Substitutions in a minibinder against a Mucorales oxidoreductase

A tryptophan stands at one end of a largely helical stretch near the C terminus of the target, an oxidoreductase from Mucorales fungi. This stretch is the site considered here for a 65-residue minibinder.

Target sequence: MTKQIVLITGCSKGGIGYALSQKFAEEGHHVIATTRNVDALEGLEAFGCEKEALDINDPTSINTVVQKIIDRVGRIDVLINNAGAPAVGALMDIDLKVAHQCVNTNVFGTLAMSKAVAAHMAKKGSGKIVNIGSVVGYVSTPWAGIYALSKAAVHSMSDTLRLELKPFGIQVVVVAPGAIKSNFGSAGAKTVNVPEDSLYASVAKFIIARANMSQGAGNTPNEVFARHVVKKITQPVSPRYITYGATSWVFLLFYYLPFFIKDLIFYRKFGLNQLKPKKD

Starting binder: MRSFREFRRRFGLSSSSSDEEWAEALLELLFGSDDGGFFDDADQRELPRDLLREFRRRARERRRR

Modelled complex:
């Protein structure tokens, strides 16, 4: 593989973006790792990564960073849209401000980055945009409905972008992680709130457990995940979808299963069979 | 669990088993162990294909009612 200029969002230490940044750099690529607070990128300089502050919810931040890279290096070969925000809670309990923030970051931040970078890729006639989705983008689960809908939107948006950008030599790839060990879920767990008057108060333990799924002992280490993904992204022609990580095959199976059986399984898995509705 | 026949035998499932009985068995198979163990060998991965075939058949039968 010829040396590539790789721009990655959401690269804070402990997450997938950090592991991807490290792995691309180890493979000899020029990596520009970004996050909102550059202190969270500590350690990546040892692998030769450049570090930049970037807020994908701020159009001025996006335009400034992208233009700075183009002025200095001349091109961006691979954009990895990894920045994302969690949202855990029953849909009837979710704070709509949290919901809006999740969708703005995951969907519209990804689109804004893609627009800014694709303009330069189209001019060059080549490029690869990689959008980090999720297995919950295929099949939603209780207690993560806002997050799941945001990732389903990323998948749908990516499918459209893949078609619209192909005439300009731009590939669009969705990466759909399964259960990957990361700090992403820990951040979500700290913000989970089940109100006392919730319809779901009697099963709050399952809602909290959903927020902690990233800490499971069987979860795929982020460096193992990064090795797999970088291998696929550095091919001349990448797969349209890269689905990998613990439990990912279960979600692929459920994608094709009829609703009657997967609803029964999820009803039990996520504790809805134990719900005691309040009266009065 | 490496085959559909073995899965049915282990969990006591038949064509007359309820959807709830199937769901409970699948819950245990898919989420009751660390690795789903029975899908770690390519020669032993017929089970997902057979599950899809079975439940597509059951879905069609439910629609006719």
């Amino acid at each position: 593989m010829t040396k590539q200029i790789v721009l990655i969002t959401g690269c804070s230490k402990g997450g997938i973006g950090y592991a991807l940044s490290q792995k691309f750099a180890e493979e000899g690529h020029h990596v520009i790792a970004t996050t909102r607070n550059v202190d969270a990128l500590e350690g990546l300089e040892a692998f030769g990564c450049e570090k930049e502050a970037l807020d994908i919810n701020d159009p001025t931040s996006i335009n400034t960073v992208v233009q700075k890279i183009i002025d200095r290096v001349g091109r961006i070969d691979v954009l990895i849209n990894n920045a994302g925000a969690p949202a855990v809670g029953a849909l009837m309990d979710i704070d709509l401000k949290v919901a809006h923030q999740c969708v703005n970051t995951n969907v519209f931040g990804t689109l804004a980055m893609s627009k800014a970078v694709a303009a330069h890729m189209a001019k060059k006639g080549s490029g690869k945009i990689v959008n980090i989705g999720s297995v919950v983008g295929y099949v939603s689960t209780p207690w993560a409905g806002i997050y799941a809908l945001s990732k389903a939107a990323v998948h749908s948006m990516s499918d459209t972008l893949r078609l619209e950008l192909k005439p300009f030599g731009i590939q669009v790839v969705v990466v759909a992680p399964g259960a990957i060990k990361s700090n992403f879920g820990s951040a979500g767990a700290k913000t989970v709130n089940v109100p006392e008057d919730s319809l779901y108060a009697s099963v709050a333990k399952f809602i909290i457990a959903r927020a902690n799924m990233s800490q499971g002992a069987g979860n795929t280490p982020n460096e193992v995940f990064a090795r797999h993904v970088v291998k696929k992204i550095t091919q001349p022609v990448s797969p349209r979808y890269i689905t990998y990580g613990a439990t990912s095959w279960v979600f692929l199976l459920f994608y094709y299963l009829p609703f009657f059986i997967k609803d029964l399984i999820f009803y039990r898995k996520f504790g809805l069979n134990q719900l005691k509705p309040k009266k009065d | 669990m490496r085959s559909f026949r073995e899965f049915r035998r282990r969990f006591g499932l038949s064509s007359s088993s309820s959807d709830e009985e199937w769901a409970e068995a699948l819950l245990e198979l898919l989420f009751g162990s660390d690795d789903g163990g029975f899908f770690d060998d390519a020669d032993q991965r017929e089970l997902p294909r057979d599950l899809l075939r079975e439940f597509r058949r059951r879905a069609r039968e439910r629609r006719r009612r």

The structures are computed rather than measured, so read every effect on binding as a prediction. Each variant is made from, and compared with, the baseline, meaning the best design so far. The first baseline is the starting binder, which cannot be placed on the target with confidence. Residues numbered up to 65 are the binder's, and those in the 200s are the target's.

1. Problem: Does predicted binding get worse or better with L30F? Solution: Better, most likely. The original leucine in helix 2 has no reliable contacts to compare, but F30 settles against target V250, L253, F254 and I265. The larger aromatic side chain probably fills this hydrophobic patch well enough to anchor the helix. L30F enters the baseline.

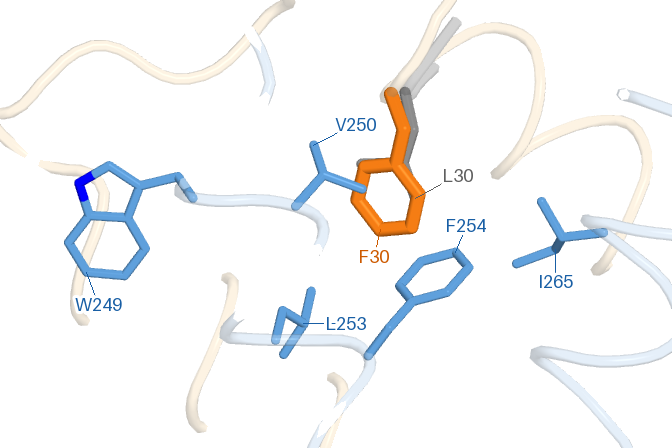
L30F with target W249, V250, L253, F254 and I265, showing the old side chain in gray, the new one in orange and target residues in blue. Throughout, dashed lines are the polar contacts of just the one model drawn; the text follows the consensus of the predictions, so the two can differ.

2. Problem: Is the combination of F31V, D35N and R58L predicted to be deleterious to binding? Solution: Yes, severely. In the baseline, F31 in helix 2 lies against target V250, I265 and K269, R58 in helix 3 meets F260, and loop residue D35 has no steady partner. The variant can no longer be placed reliably. Disturbing both contacting helices may be the cause, although the three effects cannot be separated. The baseline stands.

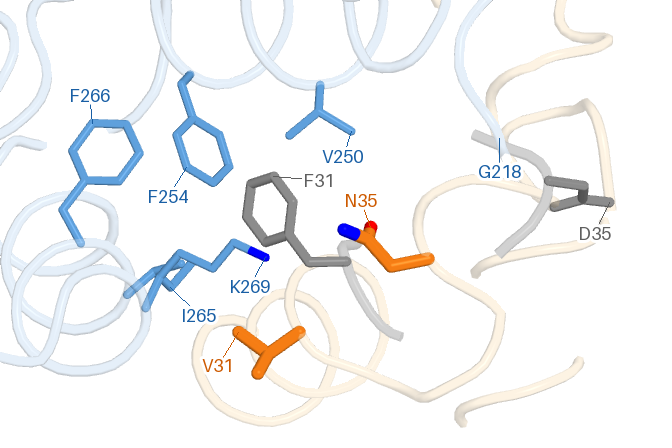
F31V and D35N with target G218, V250, F254, I265, F266 and K269.

3. Problem: True or false: G36A with F55M would boost predicted affinity. Solution: True, it goes up. Loop residue G36 makes a backbone-to-backbone hydrogen bond with target T247, whereas A36 only grazes W249. In helix 3, M55 keeps the phenylalanine's contacts with L257, P258 and I261 but gives up F260. Flexible methionine may fit this surface more comfortably, but the contacts do not explain the gain, and neither substitution is tested alone. Both are carried forward.

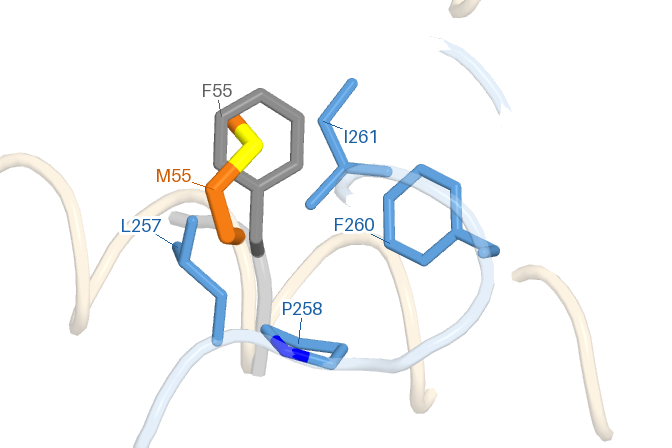
F55M with target L257, P258, F260 and I261.

4. Problem: Is the L27T variant expected to keep, gain or lose binding? Solution: It is likely to keep it. L27 in helix 2 touches target I265, R268 and K269, while the smaller, more polar threonine reaches only K269. The extra packing by leucine therefore seems dispensable. The baseline is unchanged.

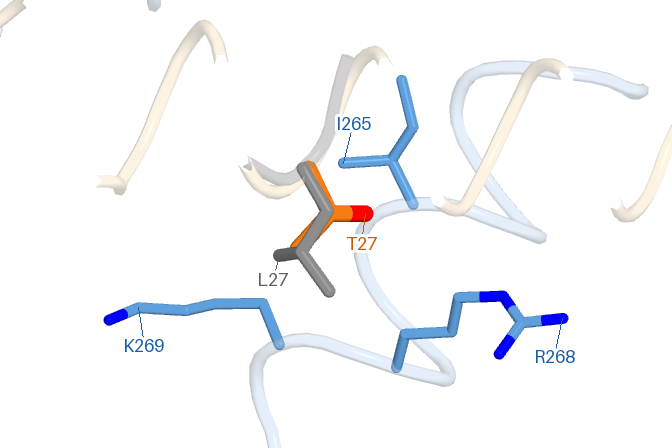
L27T with target I265, R268 and K269.

5. Problem: Does modelled binding get worse or better with L27S, L51V and R58Q together? Solution: Much worse, most likely. Beforehand, L27 rests on target I265, R268 and K269, while in helix 3 L51 brushes L253 and R58 meets F260. Afterwards the binder has no dependable position. Shrinking two leucines removes nonpolar surface and replacing arginine removes a charge, and any of these losses could matter. None of the substitutions is kept.

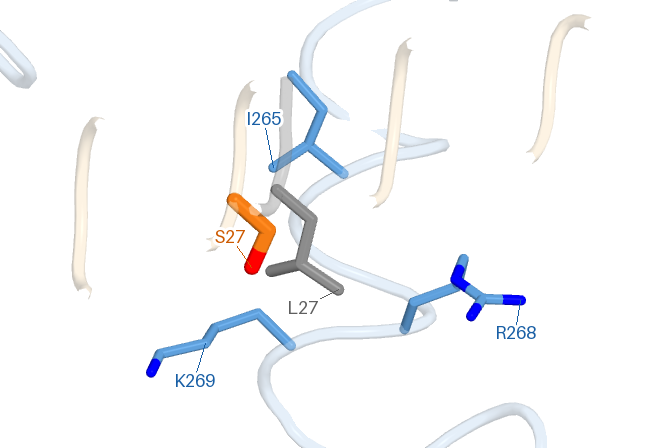
L27S with target I265, R268 and K269.

6. Problem: Is M55R with A59K deleterious to predicted binding? Solution: Yes, highly deleterious. In the baseline, these helix 3 residues cover a nonpolar patch, with M55 on target L257, P258 and I261, and A59 on P258 and F260. The variant yields no trustworthy complex. A plausible reason is the cost of stripping water from a charged arginine at position 55, though the lysine may contribute. The baseline stays as it is.

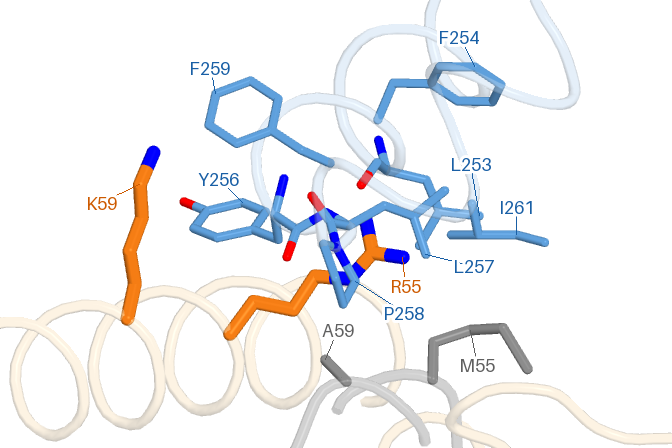
M55R and A59K, laid onto the earlier design's pose, with target L253, F254, Y256, L257, P258, F259 and I261.

7. Problem: True or false: R56Y would raise the binder's computed affinity. Solution: False; it stays about level. R56 in helix 3 only skims target Y256 and P258. The tyrosine packs against both and forms a hydrogen bond to the backbone of Y256. These added contacts bring no clear benefit, for reasons that are not evident, and R56 is retained.

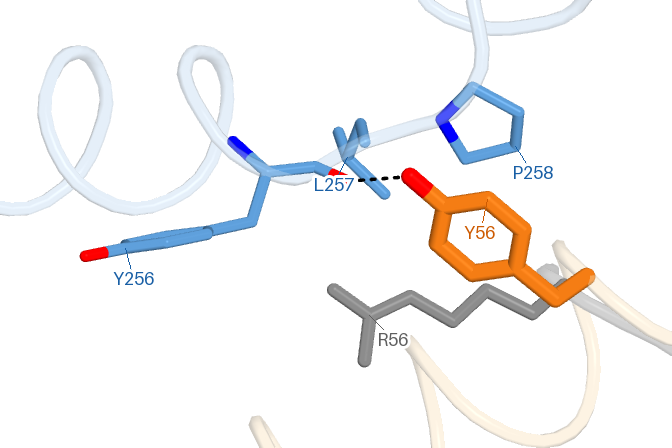
R56Y with target Y256, L257 and P258.

8. Problem: Should we expect the A59E variant to keep, gain or lose binding? Solution: It is expected to keep it. Glutamate lies against target P258 and F260, just as alanine does. Its methylene groups may supply the packing while its charged tip stays in water. The baseline keeps alanine.

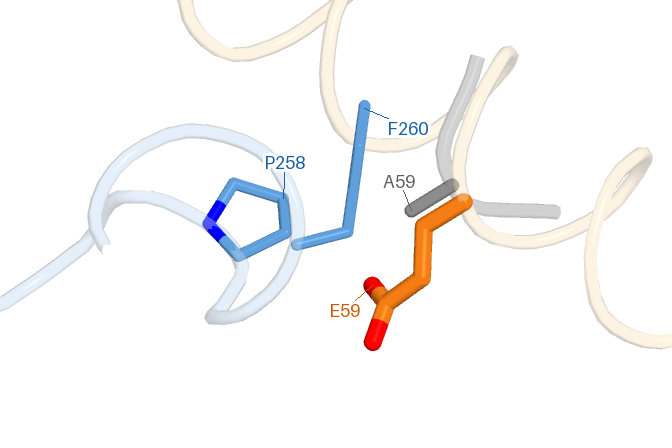
A59E with target P258 and F260.

9. Problem: Does G37Q make predicted binding worse or better? Solution: Most likely neither. This loop position has no lasting contact with the target as either glycine or glutamine, so the added polar side chain probably has little to act on. The substitution is not adopted.

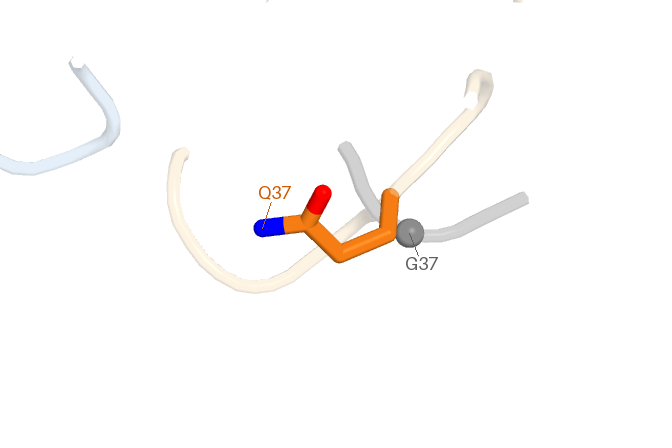
G37Q, with no target residue near enough to be drawn.

10. Problem: Is E24D with L47F deleterious to binding? Solution: No; the pair is predicted to be advantageous. In helix 2, the shorter D24 preserves the salt bridge that E24 makes with target R268. Position 47 in helix 3 has no steady target contact before or after, and elsewhere binder F30 loses its contact with I265. A less flexible salt bridge or better packing within the binder might help, but the contacts leave the cause open. Both substitutions join the baseline.

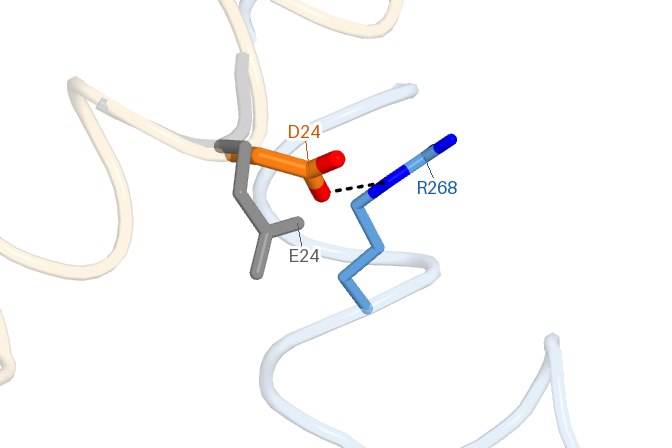
E24D with target R268.

11. Problem: True or false: R58Q alone would boost modelled affinity. Solution: False; it falls sharply. Both arginine and glutamine lie against target F260, so simple contact does not account for the drop. One inference is that arginine's flat, positive guanidinium group makes a cation–π interaction with the ring, which neutral glutamine cannot. Losing R58 may thus also contribute to the outcomes of variants 2 and 5. The arginine stays.

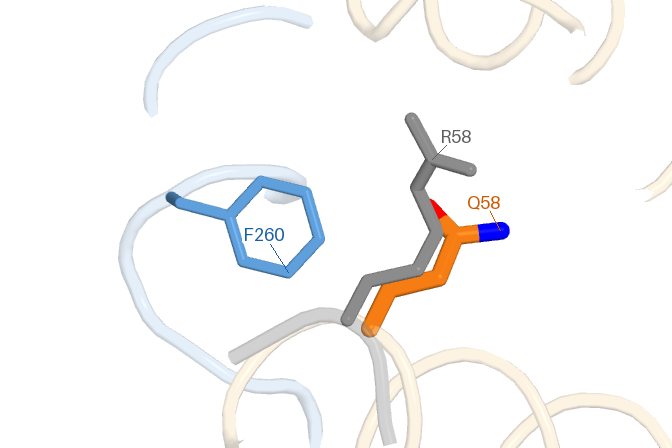
R58Q with target F260.

12. Problem: Is a variant with A23Y, A59T and R62S expected to keep, gain or lose binding? Solution: It is likely to lose a great deal. In the baseline, A23 in helix 2 sits against target L264, A59 meets P258 and F260, and R62 in helix 3 also meets F260. The variant's placement is too uncertain to give contacts. Tyrosine may crowd a space suited to alanine, or serine may leave F260 less covered, but no single cause is isolated. All three are set aside.

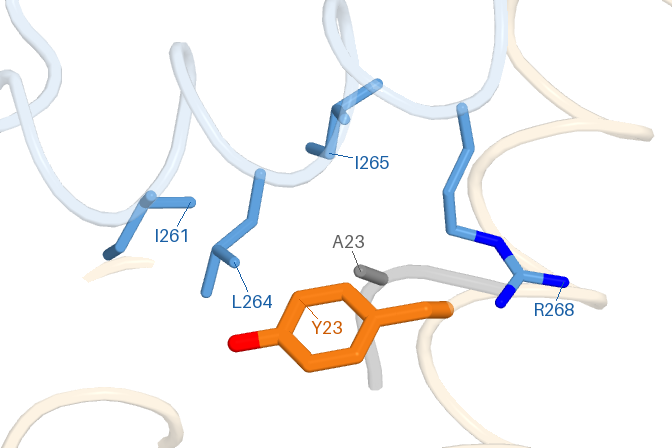
A23Y with target I261, L264, I265 and R268.

13. Problem: Does computed binding get worse or better with R58L and A59R? Solution: Far worse, most likely. L58 makes only glancing contact with target F260, where R58 packs against it. R59 retains alanine's contacts with P258 and F260, and binder L51 now rests on L253. Neither that new contact nor an arginine one position along appears to make up for R58. The baseline is kept.

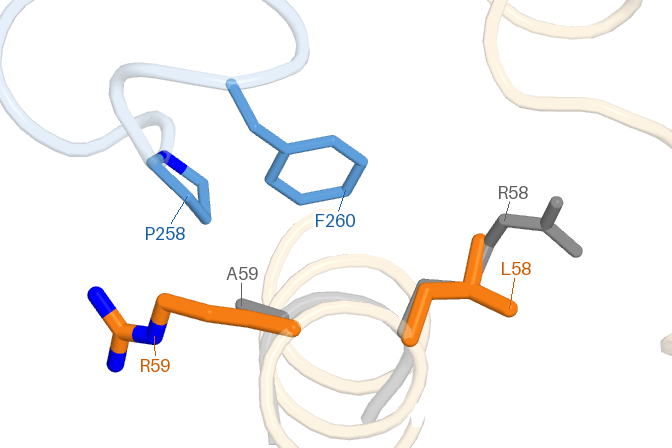
A59R and R58L with target P258 and F260.

14. Problem: Is F39L with A59E deleterious to binding? Solution: No, it is predicted to be neutral. Loop residue F39 touches target W249 and V250, whereas L39 touches only W249. E59 again preserves the packing against P258 and F260. Since A59E is also neutral alone, the aromatic ring at position 39 seems unnecessary. The baseline does not change.

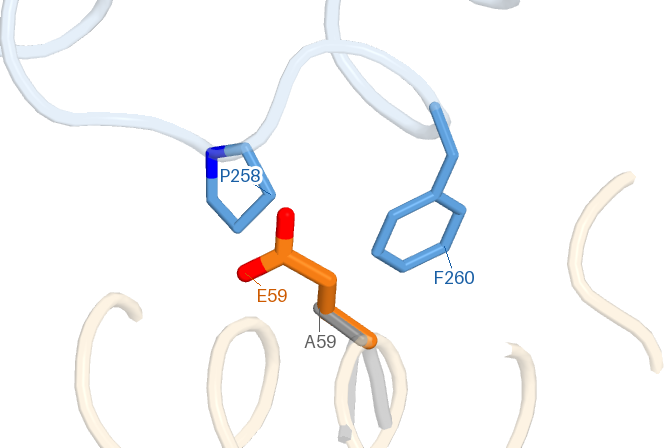
A59E with target P258 and F260.

15. Problem: True or false: L27T, F39L and P48Q together would boost predicted affinity. Solution: True, it rises. T27 keeps target R268 and K269 but lets go of I265, and L39 loses steady contact with the target. In helix 3, P48 scarcely reaches L253, while Q48 packs against both W249 and L253. Binder F38 and Q44 also gain contact with W249, and F30 regains I265. Replacing proline may let the helix and nearby loop settle around the tryptophan. This would fit the earlier neutral results involving L27T and F39L, but P48Q is never tested alone, so the gain belongs to the combination. All three are carried forward.

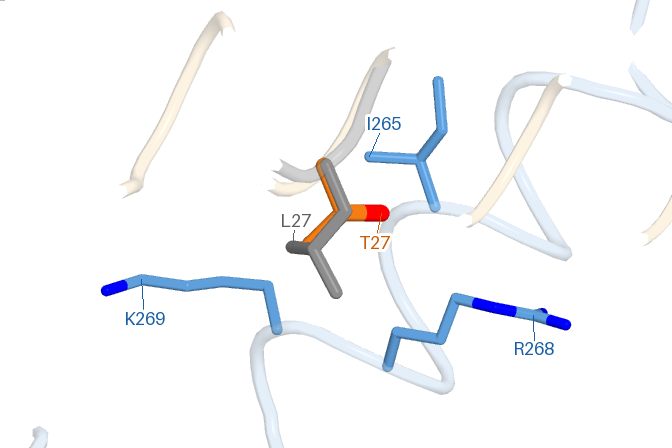
L27T with target I265, R268 and K269.

The best design overall is variant 15, which is predicted to bind far better than the starting binder and has a confidently modelled interface. It carries E24D, L27T, L30F, G36A, F39L, L47F, P48Q and F55M.

Final binder: MRSFREFRRRFGLSSSSSDEEWADALTELFFGSDDAGFLDDADQREFQRDLLREMRRRARERRRR

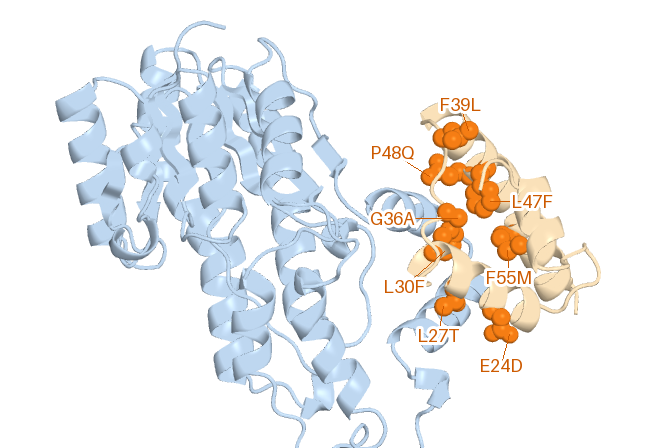
The final complex, with the target in pale blue, the binder in pale orange and side chains that differ from the start as orange spheres.

Against this target, the predictions favor two helices that cover a hydrophobic surface, with charged and polar residues around it. On binder helix 2, they favor phenylalanine over leucine at position 30, facing target W249, V250, L253, F254 and I265, with nonpolar L26 and F31 alongside. The best design also has a small residue at 23, against L264, and an acidic one at 24, paired with R268.

On helix 3, the clearest preference is for arginine at 58, against target F260, a ring also contacted by binder D19, A59 and R62. Nonpolar side chains at 52 and 55 cover the patch around target L257, and glutamines at 44 and 48 join loop residue F38 around W249.

Positions 27, 37, 39, 56 and 59 each tolerate at least one replacement, and added contacts alone do not ensure better predicted binding. The predictions argue most directly against replacing R58. With less certainty, because these changes appear only in combinations, they also disfavor a charge at 55, a bulky residue at 23, and smaller side chains at 31 or 62.